# Side chains at a minibinder's interface with a bacterial regulator

The target is a transcriptional regulatory protein from Bacilli, or possibly one domain of it. Its binding site combines a helical surface with neighbouring loops and strands.

Target sequence: MTISIFIVEDDPMVLEVNKSFLNRLTGFTLIGEAQTCDEAYKRIAKCKPNLVLLDMYLPDKPGIELLQKIRNEQLPCDVIMVTAARDTKSVQDVIRMGAFDYLIKPFRFERFQTALQNYAETIKKLRTTTNMKQEDVDKWFGHTQDEVSLPKGLNDLTMKQILDGLIENNAAITSEQLAQNVGMARVTVRKYLDFLAGKGKVHIDLKYGTVGRPTKYYSIK

Starting minibinder, 66 residues: SRVRMRVRARDRGRDGEMILDAPAREAGPLLERLWFEYGETGKPIVRQAVIELAPVVLRILNAANQ

Predicted starting complex, target first:
Amino acid sequence: MTISIFIVEDDPMVLEVNKSFLNRLTGFTLIGEAQTCDEAYKRIAKCKPNLVLLDMYLPDKPGIELLQKIRNEQLPCDVIMVTAARDTKSVQDVIRMGAFDYLIKPFRFERFQTALQNYAETIKKLRTTTNMKQEDVDKWFGHTQDEVSLPKGLNDLTMKQILDGLIENNAAITSEQLAQNVGMARVTVRKYLDFLAGKGKVHIDLKYGTVGRPTKYYSIK
Amino acid sequence: SRVRMRVRARDRGRDGEMILDAPAREAGPLLERLWFEYGETGKPIVRQAVIELAPVVLRILNAANQ
């Protein structure tokens, strides 16, 4: 199944970054783009994308007005907001209008990947399910209790040990150093740290070199 | 199999220059790092680096998918 994507973004820098991120993913195809709400609406109505990546701040109108118009006219496309806006009111307004996700620029490729893959999984399930069970609805809204908070292969006891190790250290630490401190495999510790960073509970600082991958340093937010 | 680029931009009347040199497989991660750096610093030279590197990353990815 291939999911058609439409991007609404007026900054050519951001547009190109989003295209490069999208190109790393299989199962998604960019079918159009626009730089204004009015242009976007006309083209979306014509090409009927599955998913719209929509910036809040556009030169003609706020992007939430396009989201509102899509909902009012019952166009069968879903929306992920992609925006620099991070104030509580903007996020609340978007949630109330039924956006699937909200990405705050800049974002890491992994967060972009998670949003799109979660969307793809949700749509696949809706297409193959005649009647939804309560657990299916809970996954859509992220309401599976502690299990939604922890991916498969993670557990609460190990999470507590890693959090305690971060708190005890008081300073930013690499996954290697933390693994030594808590007596765990580095791969295990990295899985938990990356999960915590994705949930906003751990901050990652990057040390850049001239060439090669930066070193990740983790700390409690 | 390397990306080598000289990026130039003006910042408050001064000329700035940045040299990007990375293996092709690292171009995507480099683009991401530069985007975050622009978000933190607002520096025009960093913005220009993102603008120029992004289409190169797309060409690399498109060639690999053929």

All structures and outcomes here are computed, not measured in an assay. Each step makes one binder substitution in the running best, the most favorable design so far.

## The two binder helices

Problem: How is L61→D expected to affect binding relative to the starting design?

Solution: Binding likely improves, and D61 is carried forward. On helix 2, leucine rests against target N23 and R24, whereas aspartate only grazes them. Binder W35 also gains contact with target M13. A negative charge may suit the surroundings of the target's positive R24.

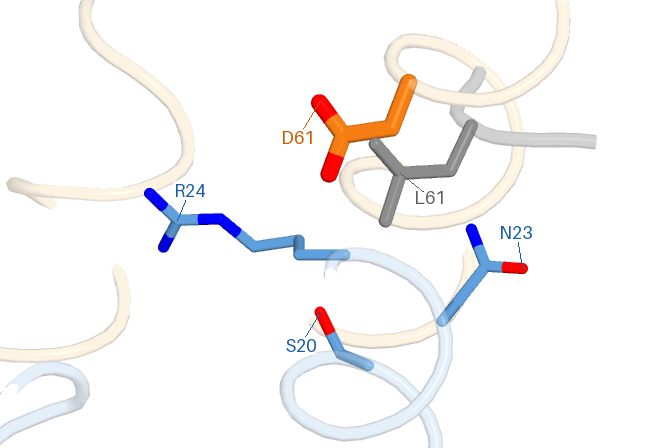
L61→D beside target S20, N23 and R24, with the old side chain gray, the new one orange and target residues blue. Dashes in these pictures mark polar contacts in a single prediction; the text follows the consensus of the predictions, so the two can differ.

Problem: Imagine the running best with only W35→F changed. How would its affinity compare?

Solution: Predicted affinity is far lower. On helix 1, tryptophan spans target M13, V17, F21, K105, P106 and F107. Phenylalanine loses F21 and K105, suggesting that its smaller ring underfills this largely nonpolar patch.

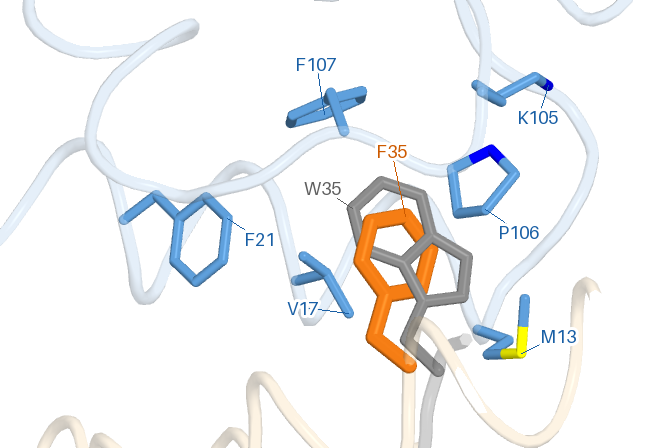
W35→F among target M13, V17, F21, K105, P106 and F107.

Problem: Is the F36→I variant a stronger binder?

Solution: No, it is predicted to bind about as well, so F36 stays. This helix 1 ring lies against target P106, F107 and R108, while isoleucine reaches only P106. Binder W35 may compensate by adding contact with target V14 and a hydrogen bond to the F107 backbone.

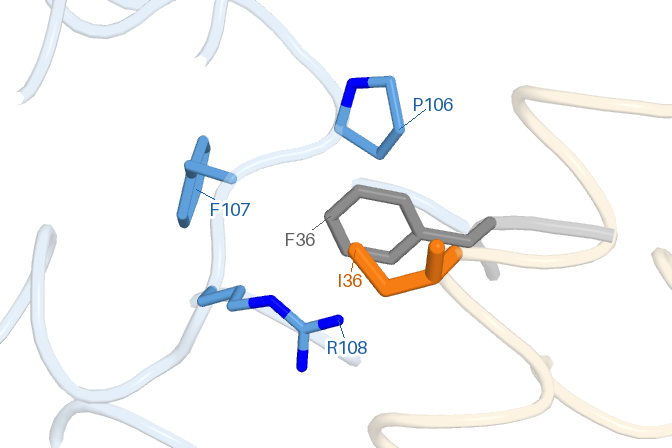
F36→I beside target P106, F107 and R108.

Problem: Would the R47→E variant bind better or worse than the running best?

Solution: Far worse, by prediction. On helix 2, arginine forms a salt bridge with target D11 and leans on M13. The variant cannot be placed reliably, but repulsion between glutamate and D11 plausibly contributes.

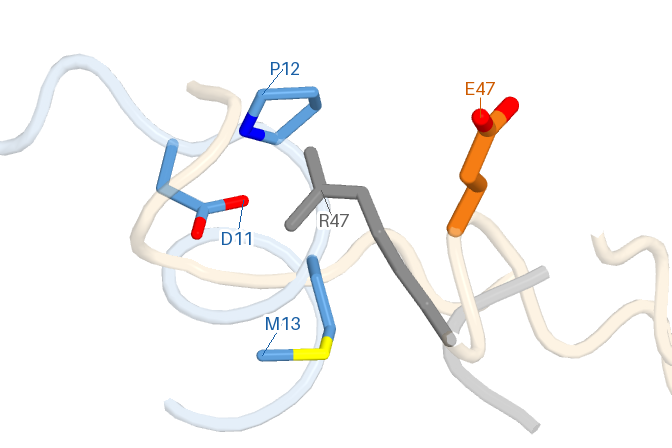
R47→E overlaid on the earlier pose, near target D11, P12 and M13.

Problem: If we introduce E32→Y, should we expect improvement?

Solution: No, expect a large decline. Glutamate on helix 1 touches target F21 and pairs with R108, despite the target's acidic E110 nearby. The variant's binding geometry is uncertain; lost charge or added bulk could be responsible.

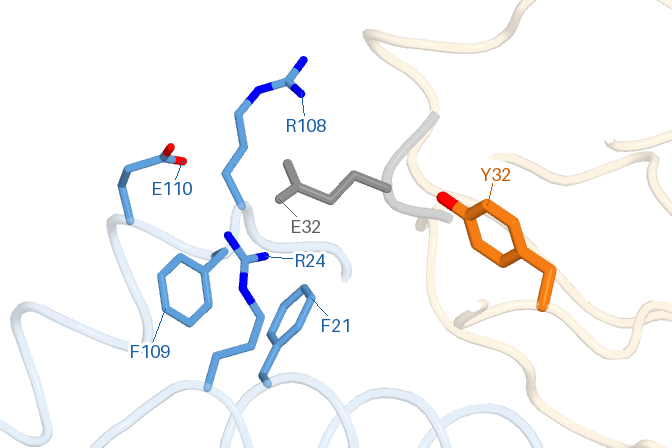
E32→Y overlaid on the earlier pose, near target F21, R108 and E110.

## Along helix 2

Problem: What is the expected outcome of N62→E relative to the running best?

Solution: Binding is likely impaired. Asparagine hydrogen-bonds to target N23, which glutamate hardly contacts, and binder W35 loses target M13. The short, neutral amide seems a better partner for N23.

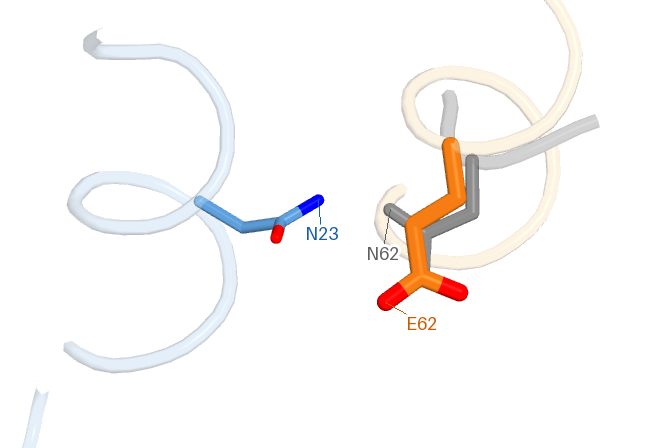
N62→E beside target N23.

Problem: Suppose a binder differs from the running best only by D61→S. How does its affinity compare?

Solution: Computed affinity is lower, even though the backbone of binder L58 gains a hydrogen bond to target N23. Both aspartate and serine merely brush target N23 and R24, so contacts do not explain the drop. Longer-range attraction to R24 could explain why aspartate outranks both serine and leucine.

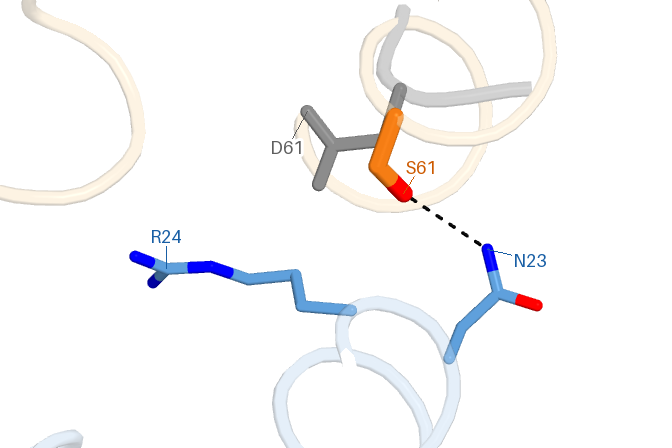
D61→S beside target N23 and R24.

Problem: Does R47→W make a stronger binder?

Solution: No, it is predicted to be much weaker, and no dependable bound structure emerges. Tryptophan offers nonpolar surface for target M13 but cannot replace arginine's salt bridge to D11, a probable cost.

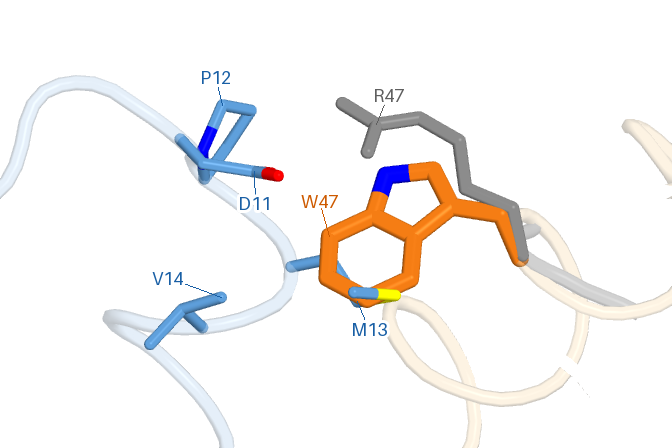
R47→W overlaid on the earlier pose, near target D11, P12, M13 and V14.

Problem: You are considering ordering L58→A. Does it bind better or worse than the running best?

Solution: Neither; modelled binding is about the same, and L58 stays. Leucine touches target K19 and N23, while alanine keeps only N23. Leucine's extra reach apparently adds little.

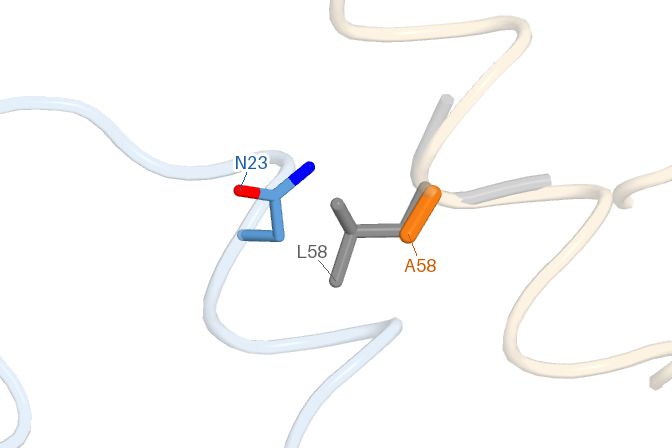
L58→A beside target N23, with the old binder overlaid on the new pose.

## Around target R108, N23 and the nonpolar patch

Problem: Should we expect R33→D to improve the binder?

Solution: Yes, improvement is expected, and D33 joins the running best. Arginine on helix 1 has no steady target partner, whereas aspartate forms a salt bridge with target R108, probably turning an unfavorable charge into a useful one. Binder E32 also gains target F109 and no longer sits close to E110, while binder W35 gains target V14.

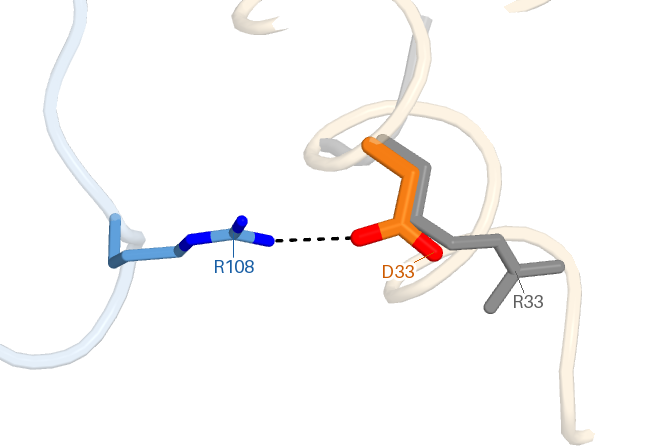
R33→D beside target R108.

Problem: What binding outcome is expected for N62→Q?

Solution: Likely impairment. Glutamine keeps the amide but loses the hydrogen bond to target N23, scarcely touching it. Its extra methylene probably misplaces the bonding group.

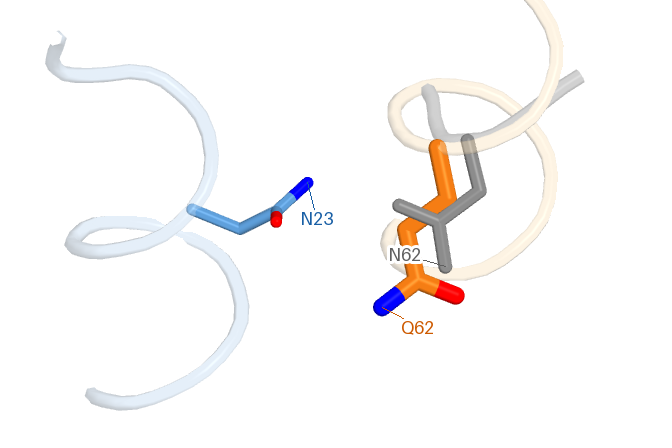
N62→Q beside target N23, with the old binder overlaid on the new pose.

Problem: Picture the running best carrying W35→V. What happens to affinity?

Solution: Predicted affinity falls steeply. Of tryptophan's broad footprint across the target's helix and loop, valine retains only V17. As with phenylalanine, the smaller side chain seems unable to cover the patch.

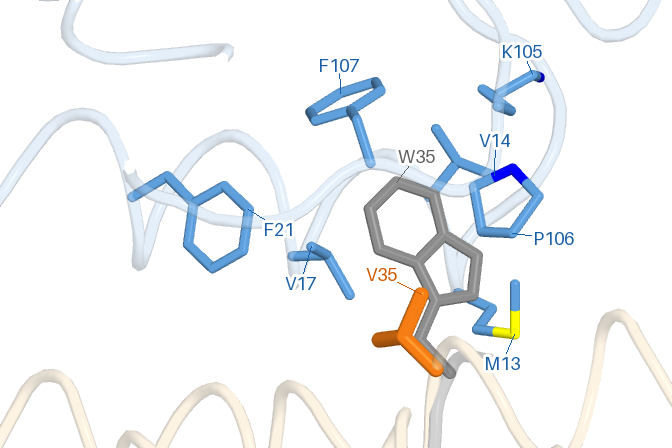
W35→V among target M13, V14, V17, F21, K105, P106 and F107.

Problem: Is the N62→R variant a stronger binder?

Solution: No, it is modelled as weaker. Arginine keeps a hydrogen bond to target N23, and binder L20 and V46 gain contacts with target P214 and Y208, respectively. These contacts leave the decline unexplained, though immobilizing a long, flexible side chain may carry a cost.

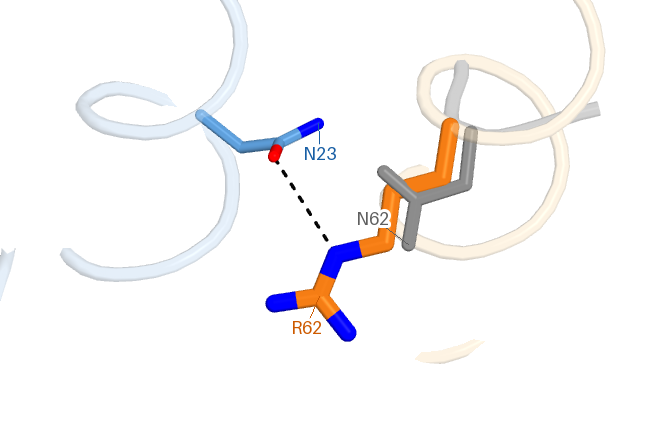
N62→R beside target N23, with the old binder overlaid on the new pose.

## The target's helical face and adjoining loops

Problem: If you order L58→I, will it bind better or worse than the running best?

Solution: Better, by prediction, and I58 is kept. In the running best, leucine contacts only target N23; isoleucine meets K19, S20 and N23, although binder W35 loses target V14. Since alanine roughly matches leucine, the benefit probably reflects isoleucine's branching near the backbone more than its size.

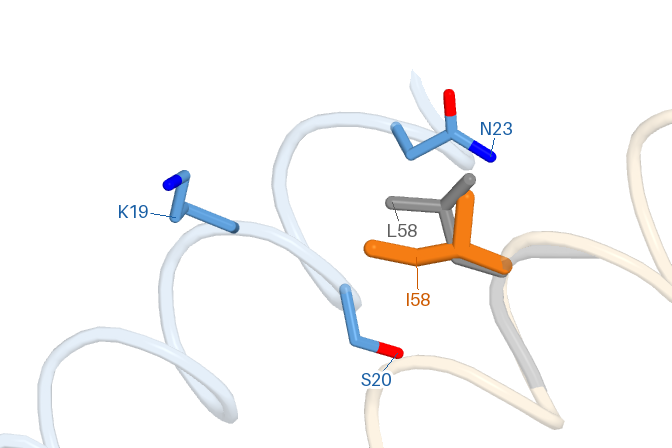
L58→I beside target K19, S20 and N23, with the old binder overlaid on the new pose.

Problem: If we introduce R47→K, should binding improve?

Solution: No, expect a sharp decline. Lysine preserves the charge, yet the variant has no trustworthy placement on the target. Engaging target D11 and M13 may require arginine's reach and flat guanidinium group, which glutamate and tryptophan also lack.

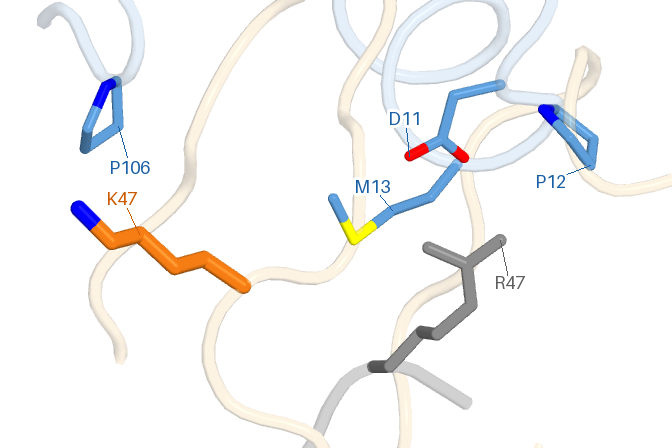
R47→K overlaid on the earlier pose, near target D11, P12, M13 and P106.

Problem: How is F36→V expected to fare against the running best?

Solution: Binding is likely much impaired. Phenylalanine covers target P106, F107 and R108, while the valine variant's position is unresolved. Because isoleucine is tolerated in an earlier background, valine may simply be too small.

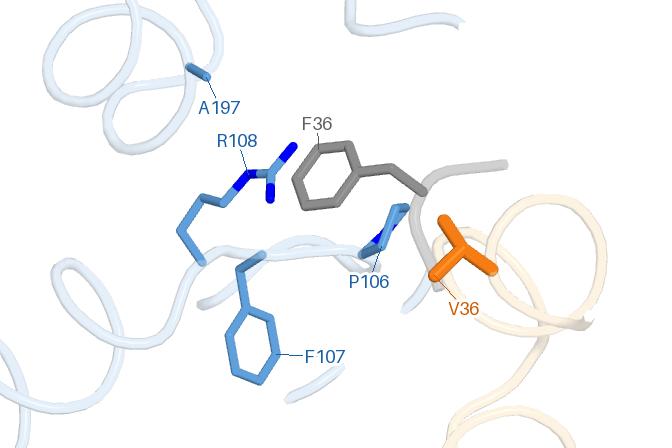
F36→V overlaid on the earlier pose, near target P106, F107 and R108.

## The whole interface

The overall best design carries R33→D/L58→I/L61→D. It is predicted to bind far better than the start, with a confidently modelled interface.

Final sequence: SRVRMRVRARDRGRDGEMILDAPAREAGPLLEDLWFEYGETGKPIVRQAVIELAPVVIRIDNAANQ

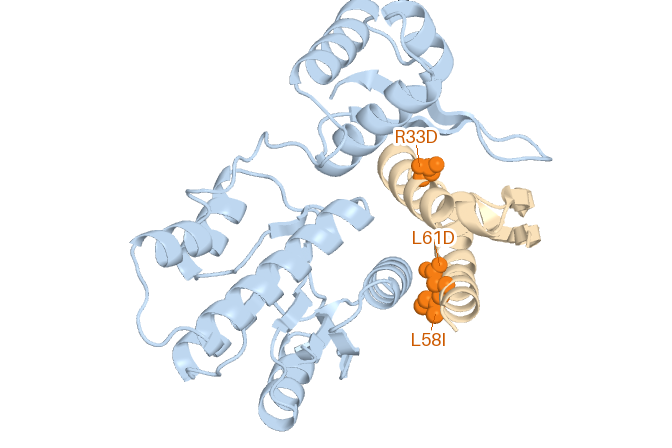
The final complex, with the target pale blue, the binder pale orange and the R33→D/L58→I/L61→D side chains as orange spheres.

On binder helix 1, the predictions favor tryptophan at 35 across the target's nonpolar patch and a sizeable hydrophobic residue, phenylalanine or isoleucine, at 36 against target P106. Acidic side chains suit the adjoining positions. In the final model, binder E32 pairs with target R24, and binder D33 with target R108 and K216.

On helix 2, they favor arginine at 47 for target D11, isoleucine at 58 against target K19, S20 and N23, and asparagine at 62 for target N23. Aspartate is preferred at 61 despite making no firm contact.

The largest predicted penalties come from shrinking binder W35, reducing F36 to valine, exchanging E32 for tyrosine or replacing R47, even with lysine. Longer polar side chains at 62 cost less but are also disfavored.